The starting design was a helical minibinder of 65 residues, directed at a bacterial CheW-like domain-containing protein. All structures and binding effects described here were predicted by computation, and none was measured.

Target sequence: MTNLDQIKELAARLEKALHLSSPAIGIEFSSVIESRLEPYPASMPEESLDGRTGKVSAGCVFWMRATTSSFTTDPSDHRNCSVGSLTHGIVNFDEVASNGDISELLSSGWVTAEMVPLIPVISEKPASINYGPLHEALFLPDVVLIRINGRQLMVLNDAVADLQIEGKPQCHIIAMAKEYGKVAASVGCALSRSRTGMSANEMTCAIPIERLERVVEELESTSKVDSGVAKYAAQDARRFL

Starting design: SPLGDLTTEKGMSDLLDAIKEAQAFVRTLRDLTQAEKDAALEQFLADHDSPLLRHIARFVFDYYK

Co-folded model of the target and the binder:
Amino acid sequence: MTNLDQIKELAARLEKALHLSSPAIGIEFSSVIESRLEPYPASMPEESLDGRTGKVSAGCVFWMRATTSSFTTDPSDHRNCSVGSLTHGIVNFDEVASNGDISELLSSGWVTAEMVPLIPVISEKPASINYGPLHEALFLPDVVLIRINGRQLMVLNDAVADLQIEGKPQCHIIAMAKEYGKVAASVGCALSRSRTGMSANEMTCAIPIERLERVVEELESTSKVDSGVAKYAAQDARRFL
Amino acid sequence: SPLGDLTTEKGMSDLLDAIKEAQAFVRTLRDLTQAEKDAALEQFLADHDSPLLRHIARFVFDYYK
């Protein structure tokens, strides 16, 4: 259904239909170590709260770099966030439990006990996780990730009847897309905003690659309707000046 | 608590095992019709006697159905 040339076309259409201010990115979870891409994990931009330092990062940091370049990461590049490592399939629940991290997540209020069963995980531990601008199309992504604001979320909500709107931790929407076929948006994660510099009104949406073409078509249709209504609304608003 | 006793190592381990199994099950359903998903859940519950696993499986299924 989708090949690299079609992905390039869909990327341009997606960016236009939502008026994206940053490129859509593609994310691939691979079972092989890949040499086709530069192995260029981002340096750790901020000091970890538990004293970890150096070149270890979190998946959300890679989203920003992925707007301008394509690269590959390995599991060790993702150690700066336990929740991200869990949902990306890098560590499993047993490994998190052995380190006490799950108890800390529950006691801090980061997640409730009822939410823990709902944290999706990538089912096969990746040997590499690849990132890049969707329009470069250097690999077949599993998931498309876009940065959006509230206006764009309203358009997505109209266009995608089964859109799931999520809270924290944000990065989990990638696994919701890949493993459950969901189009999911997250209102954000405080840790991710600190790491990435995303503004308070920025959110993310994950689209599984197998749904990309249909989602783009629905967004284009919704955008046409919204443009017509917006013109009427602007005229109507003048009656109240 | 339907999740068991999370203050003990066994209670936490049992919960994490149930979550892993329930999520694995629900992921197998993603491309089925709703009727097929409902039938698969019924069969899964029939095949498993664990109250914890049955509870978690229904919970995950309902969230991602």
């Amino acid at each position: 259904m989708t090949n690299l040339d079609q992905i390039k076309e869909l990327a341009a259409r997606l960016e236009k239909a939502l008026h994206l201010s940053s490129p859509a990115i593609g994310i691939e979870f691979s079972s092989v170590i890949e040499s086709r891409l530069e192995p260029y994990p981002a340096s750790m931009p901020e000091e970890s709260l538990d004293g970890r330092t150096g070149k270890v990062s979190a998946g959300c940091v890679f989203w920003m770099r992925a707007t301008t370049s394509s690269f590959t990461t390995d599991p060790s590049d993702h150690r700066n966030c336990s929740v991200g490592s869990l949902t990306h399939g890098i560590v499993n629940f047993d490994e998190v439990a052995s380190n006490g991290d799950i108890s800390e997540l529950l006691s801090s209020g980061w997640v409730t006990a009822e939410m823990v069963p709902l944290i999706p995980v990538i089912s096969e531990k990746p040997a590499s996780i690849n990132y890049g601008p969707l329009h470069e199309a250097l690999f077949l992504p599993d998931v498309v990730l876009i940065r959006i604001n509230g206006r764009q979320l309203m358009v997505l909500n109209d266009a995608v009847a089964d859109l799931q709107i999520e809270g924290k931790p944000q990065c989990h929407i990638i696994a919701m897309a890949k493993e459950y076929g969901k189009v999911a948006a997250s209102v954000g994660c405080a840790l991710s905003r600190s790491r990435t510099g995303m503004s308070a009104n920025e959110m993310t949406c994950a689209i599984p690659i197998e749904r990309l073409e249909r989602v783009v078509e629905e967004l284009e249709s919704t955008s046409k309707v919204d443009s017509g209504v917006a013109k009427y609304a602007a005229q109507d608003a003048r009656r109240f000046l | 608590s339907p999740l068991g006793d999370l203050t003990t190592e066994k209670g936490m381990s049992d919960l994490l095992d149930a979550i892993k199994e329930a999520q694995a099950f629900v992921r197998t359903l993603r491309d089925l019709t709703q009727a097929e998903k409902d039938a698969a859940l019924e069969q899964f519950l029939a095949d498993h006697d664990s109250p914890l696993l049955r509870h978690i499986a229904r919970f995950v299924f309902d969230y991602y159905k």

The binder met the target mainly through helices 1 and 3. On helix 1, L16 and I19 lay against target F93, with I19 also reaching V116 and P117. Binder Q23 hydrogen-bonded to the target backbone, while V26, R27 and the loop residue R30 gathered around target Y180. From helix 3, I56, F59 and V60 converged on target P117, and Y63 and Y64 engaged target L118. Near the binder's N-terminus, L3 touched target A113. Binder D17 sat close to another negative charge, target D94.

Each mutant was made from the baseline, meaning the best design up to that point, and compared with it.

## Mutant 1: Q23V

Q23V, in helix 1, underperformed the baseline in silico. The glutamine had hydrogen-bonded to the backbone of target P117 and I119, and with valine the binder could not be placed reliably. Valine is shorter and has no polar side-chain group, so the loss of those bonds was the likely cause.

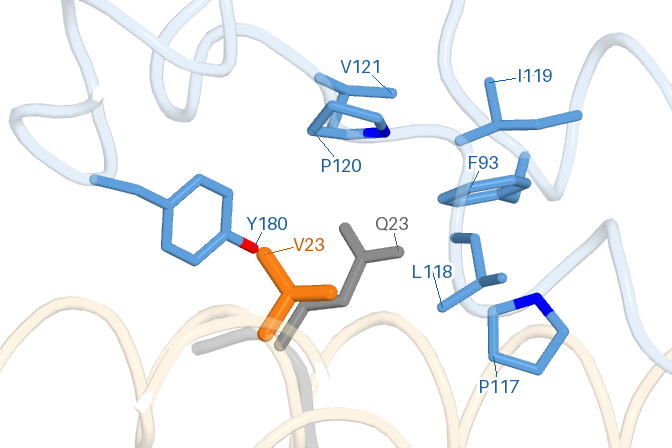
Q23V with the old side chain in gray, the new one in orange and target residues, including P117, L118 and I119, in blue. Dashes in these pictures mark polar contacts in a single prediction; only those that persist from model to model count as bonds in the text.

## Mutant 2: R30Y

The loop edit R30Y came out about level with the baseline in silico and was not kept. Arginine had formed a salt bridge with target E210, hydrogen-bonded to the backbone of K178 and leaned on Y180. Tyrosine gave up both polar interactions and rested against target Y180 and G181. Its ring may have repaid roughly what those interactions were worth.

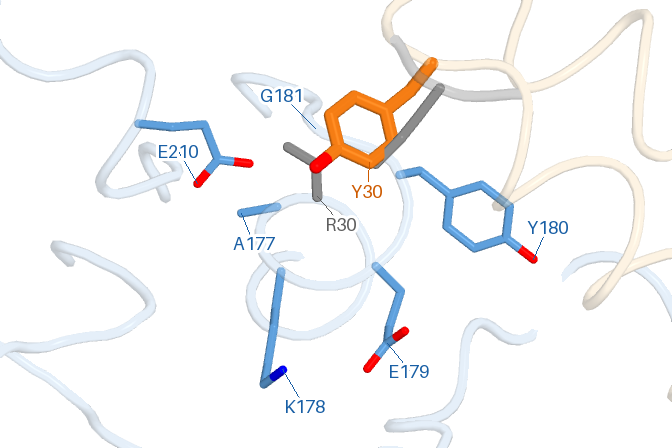
R30Y beside target K178, Y180, G181 and E210.

## Mutant 3: R27I

In silico, R27I in helix 1 made no appreciable difference, and the baseline stood. Isoleucine still touched target E179 and Y180, but lacked the arginine's salt bridge to E179 and its contact with S123. Elsewhere, binder R30 gained a hydrogen bond to the backbone of target E179, while Y64 lost its packing against target K182 and binder K65 its backbone hydrogen bond to that residue. The gain may have helped to offset the losses.

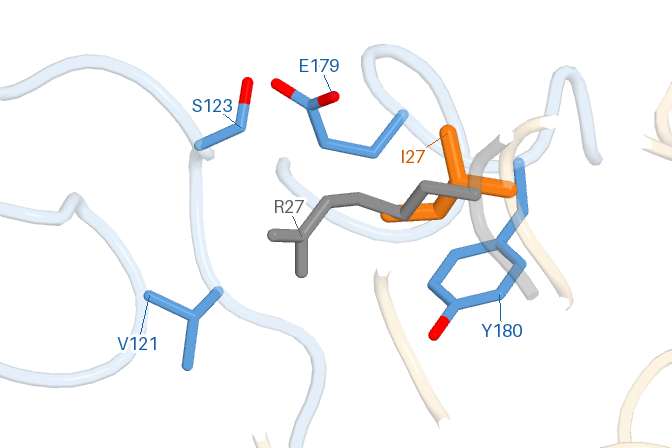
R27I with target V121, S123, E179 and Y180.

## Mutant 4: V60Q

With V60Q in helix 3, the design underperformed in silico. Valine had been part of the nonpolar cluster around target P117, and the mutant gave no dependable model of the complex. A proline ring offers no hydrogen-bond partner, so a longer, polar amide was probably a poor match for it.

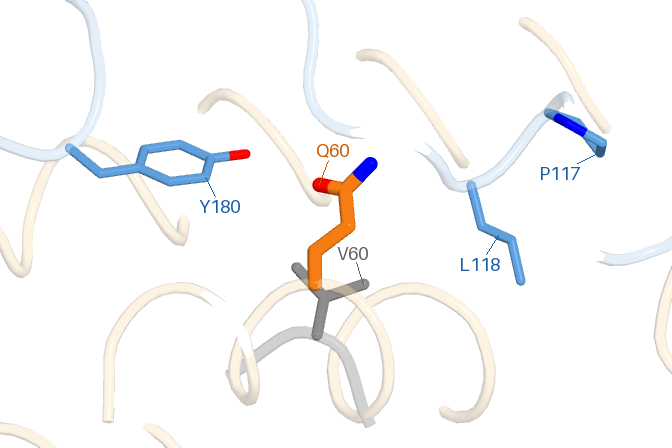
V60Q near target P117, L118 and Y180.

## Mutant 5: Y64M

Y64M, at the end of helix 3, underperformed the baseline in silico. The tyrosine had lain against target M176, Y180 and K182, hydrogen-bonding through its side chain to the backbone of L118 and through its own backbone to K182. With methionine, the binder's placement was uncertain. Methionine is hydrophobic but offers neither a flat ring nor a hydroxyl, and either absence could have mattered.

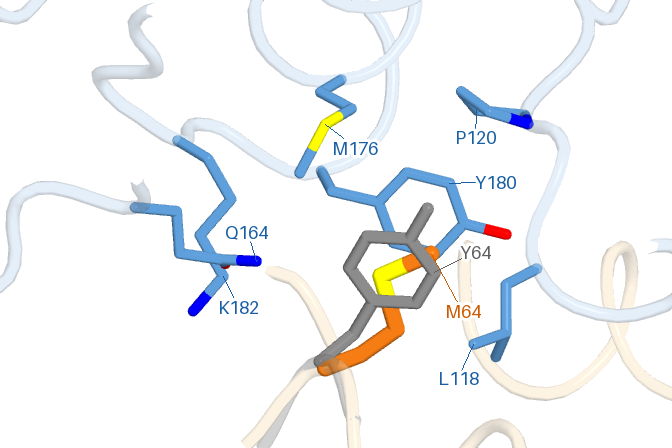
Y64M laid onto the baseline's pose, among target L118, M176, Y180 and K182.

## Mutant 6: R30W

R30W outperformed the starting design in silico and became the baseline. Tryptophan settled against target Y180 and G181, giving up the arginine's salt bridge to E210 and hydrogen bond to K178. Tyrosine had touched the same two residues without any gain, so the contacts alone did not explain the difference. The larger indole ring plausibly covered more of this surface.

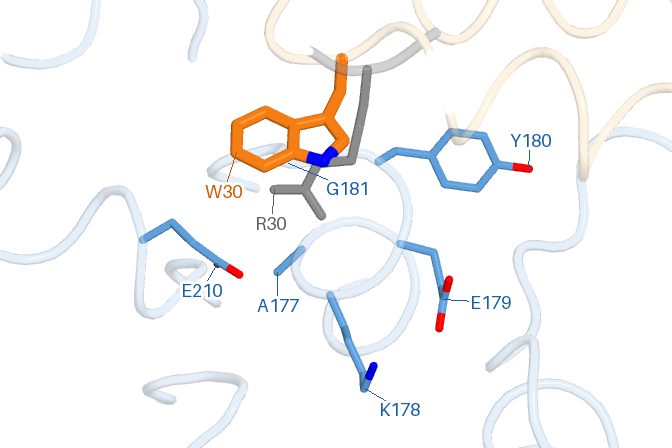
R30W alongside target K178, Y180, G181 and E210.

## Mutant 7: Y64K

Made on the baseline that now carried W30, Y64K underperformed by a wide margin in silico. No trustworthy arrangement emerged to replace the tyrosine's hold on target L118, M176, Y180 and K182. Besides removing the ring and hydroxyl, lysine would have brought a positive charge near target K182, which may be why it was so poorly tolerated.

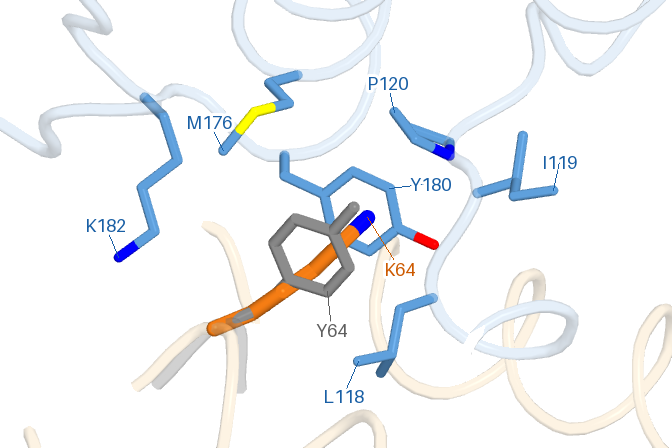
Y64K superimposed on the baseline's pose, with target L118, M176, Y180 and K182.

## Mutant 8: Y64R

The Y64R mutant heavily underperformed in silico. Its position on the target was left unresolved, so no new contacts could be assigned. Arginine has a planar end and can donate hydrogen bonds, yet it did not stand in for the tyrosine that had bonded to the backbone of target L118. A charged group probably sat badly against target M176 and Y180, especially with K182 close by.

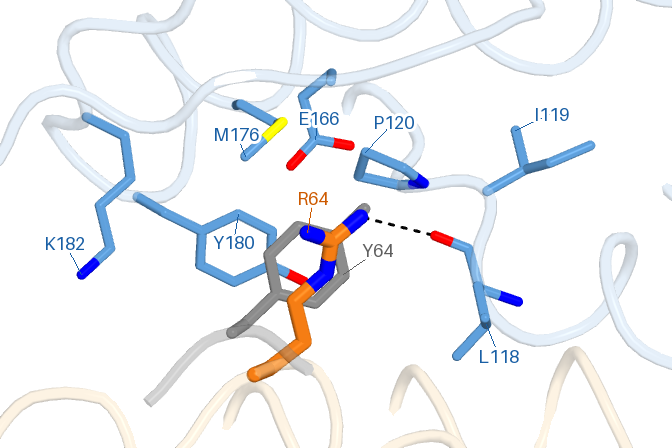
Y64R among target L118, E166, M176, Y180 and K182.

## Mutant 9: Y64T

Y64T also underperformed severely in silico, and the complex could not be modelled with confidence. Threonine retains a hydroxyl, but was probably too short to reach the backbone of target L118 or fill the space beside M176 and Y180. Since neutral and charged replacements alike had lost ground, charge could not be the whole explanation. The results pointed to tyrosine's combination of reach, ring and hydroxyl.

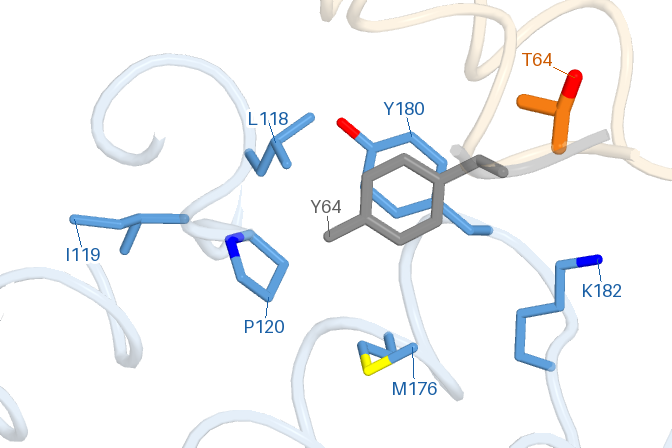
Y64T overlaid on the baseline's pose, next to target L118, M176, Y180 and K182.

## Mutant 10: L15F

L15F, in helix 1, outperformed the baseline by a large margin in silico and was carried forward with R30W. Leucine had made no consistent contact with the target, whereas phenylalanine reached target V116 and P117. Binder L3 also picked up a contact with target E114. The ring apparently bridged a gap that leucine had left open, extending the nonpolar interface beside binder I19.

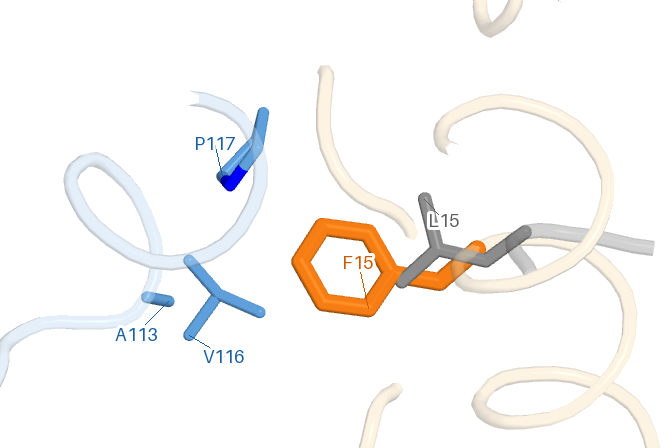
L15F with target A113, V116 and P117.

## Mutant 11: L16P

At the next position in helix 1, L16P greatly underperformed in silico. Proline kept the leucine's contact with target F93 and added one with D94, but contacts of the baseline disappeared elsewhere. Binder M12 left target I102, binder K20 lost its salt bridge to target D94, and binder I56 came away from target P117. Proline lacks the backbone NH needed for helical hydrogen bonding, so these scattered losses suggested that a distorted helix had shifted the binder.

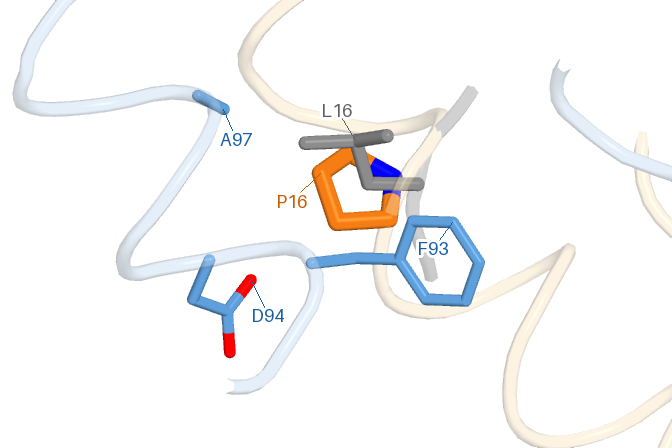
L16P beside target F93, D94 and A97.

## Mutant 12: I19Y

With I19Y in helix 1, the design underperformed sharply in silico. Isoleucine had nestled among target F93, V116 and P117, and the mutant had no reliably predicted seat on the target. The site was probably already well filled, leaving little room for a bulky ring with a polar tip. This contrasted with binder position 15, where the original side chain had fallen short of the target.

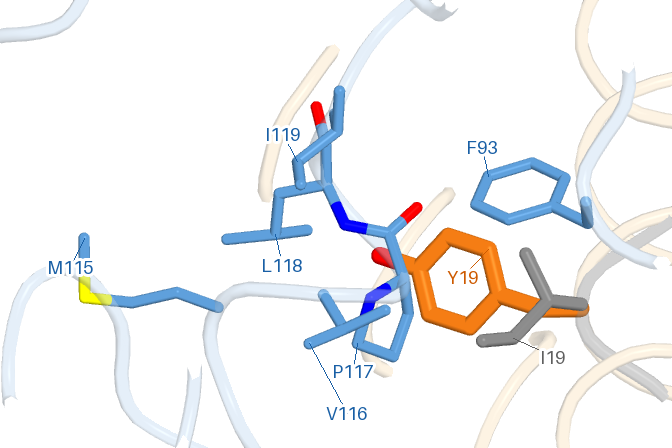
I19Y laid onto the baseline's pose, amid target F93, V116 and P117.

## Mutant 13: L3V

L3V, in the N-terminal loop, roughly matched the baseline in silico and was not adopted. Leucine had rested on target A113 and E114, while the shorter valine only grazed A113. That this cost so little suggested the contact was peripheral, and that the contact gained by L3 in the L15F mutant had been a minor part of that improvement.

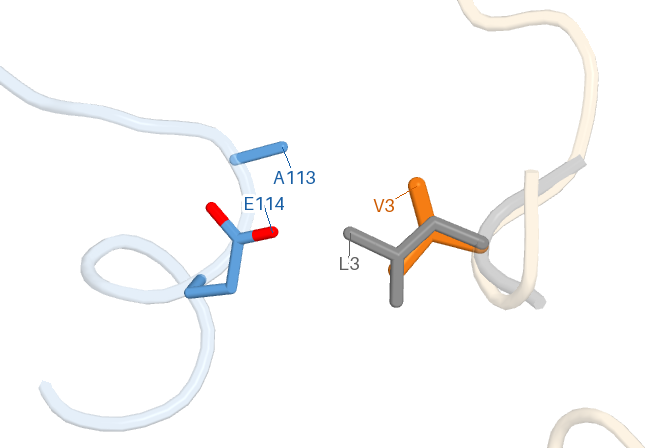
L3V next to target A113 and E114.

## Mutant 14: R27I

Repeated on the baseline carrying F15 and W30, R27I underperformed in silico. As before, isoleucine stayed against target E179 and Y180 but lost the salt bridge and the S123 contact. Binder L16 gained a contact with target A97, and binder Q23 a hydrogen bond to the backbone of target V121. At target P117, binder F59 made contact as I56 withdrew.

When this edit had been neutral, binder R30 had formed a new hydrogen bond to target E179. One possible reading was that W30 could not compensate in the same way, although the two backgrounds also differed at position 15.

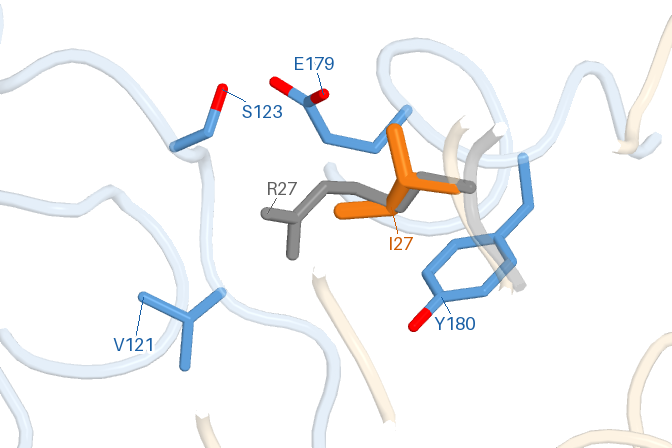
R27I near target V121, S123, E179 and Y180.

## Mutant 15: F59M

The helix 3 edit F59M outperformed the baseline in silico and was kept. In that baseline, phenylalanine had touched target E114 and L118, whereas methionine touched only E114. The contacts therefore did not account for the gain. A slimmer, more flexible side chain may have let its neighbours settle more comfortably.

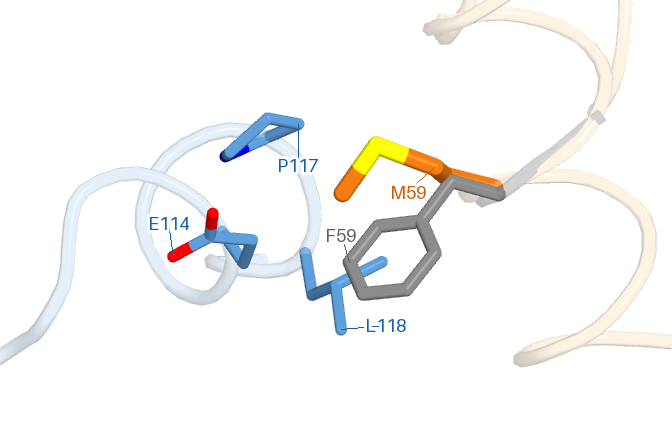
F59M with target E114, P117 and L118.

## The resulting design and the target's preferences

The best design overall was L15F+R30W+F59M. It far outperformed the starting design in silico, and its interface was predicted with confidence.

Final design: SPLGDLTTEKGMSDFLDAIKEAQAFVRTLWDLTQAEKDAALEQFLADHDSPLLRHIARMVFDYYK

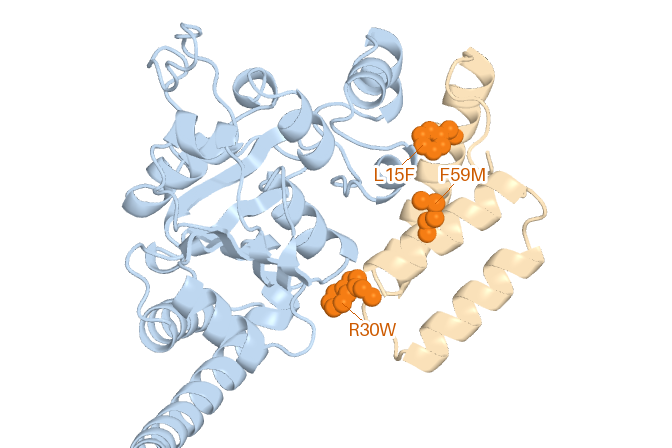
The whole final complex, with the target in pale blue, the binder in pale orange and the side chains of L15F+R30W+F59M as orange spheres.

The predictions favored close nonpolar cover of target F93, V116 and P117, supplied by binder F15, L16, I19, I56 and V60. Size had to suit the position: phenylalanine beat leucine at 15, isoleucine beat tyrosine at 19, and methionine beat phenylalanine nearby at 59. They also favored side chains able to hydrogen-bond to the target backbone from P117 to I119, namely glutamine at binder position 23 and tyrosine at 64, where every replacement tried fell behind.

Around target E179, Y180 and G181, the preferred pairing was a broad tryptophan ring at binder position 30 and a salt-bridging arginine at 27. Position 3 tolerated a smaller side chain. The predictions argued against proline at 16 within helix 1, a bulky polar ring at 19, a polar amide at 60, and short or positively charged side chains at 64. They also favored retesting a neutral edit whenever its surroundings changed, since R27 looked dispensable in one baseline and useful in another.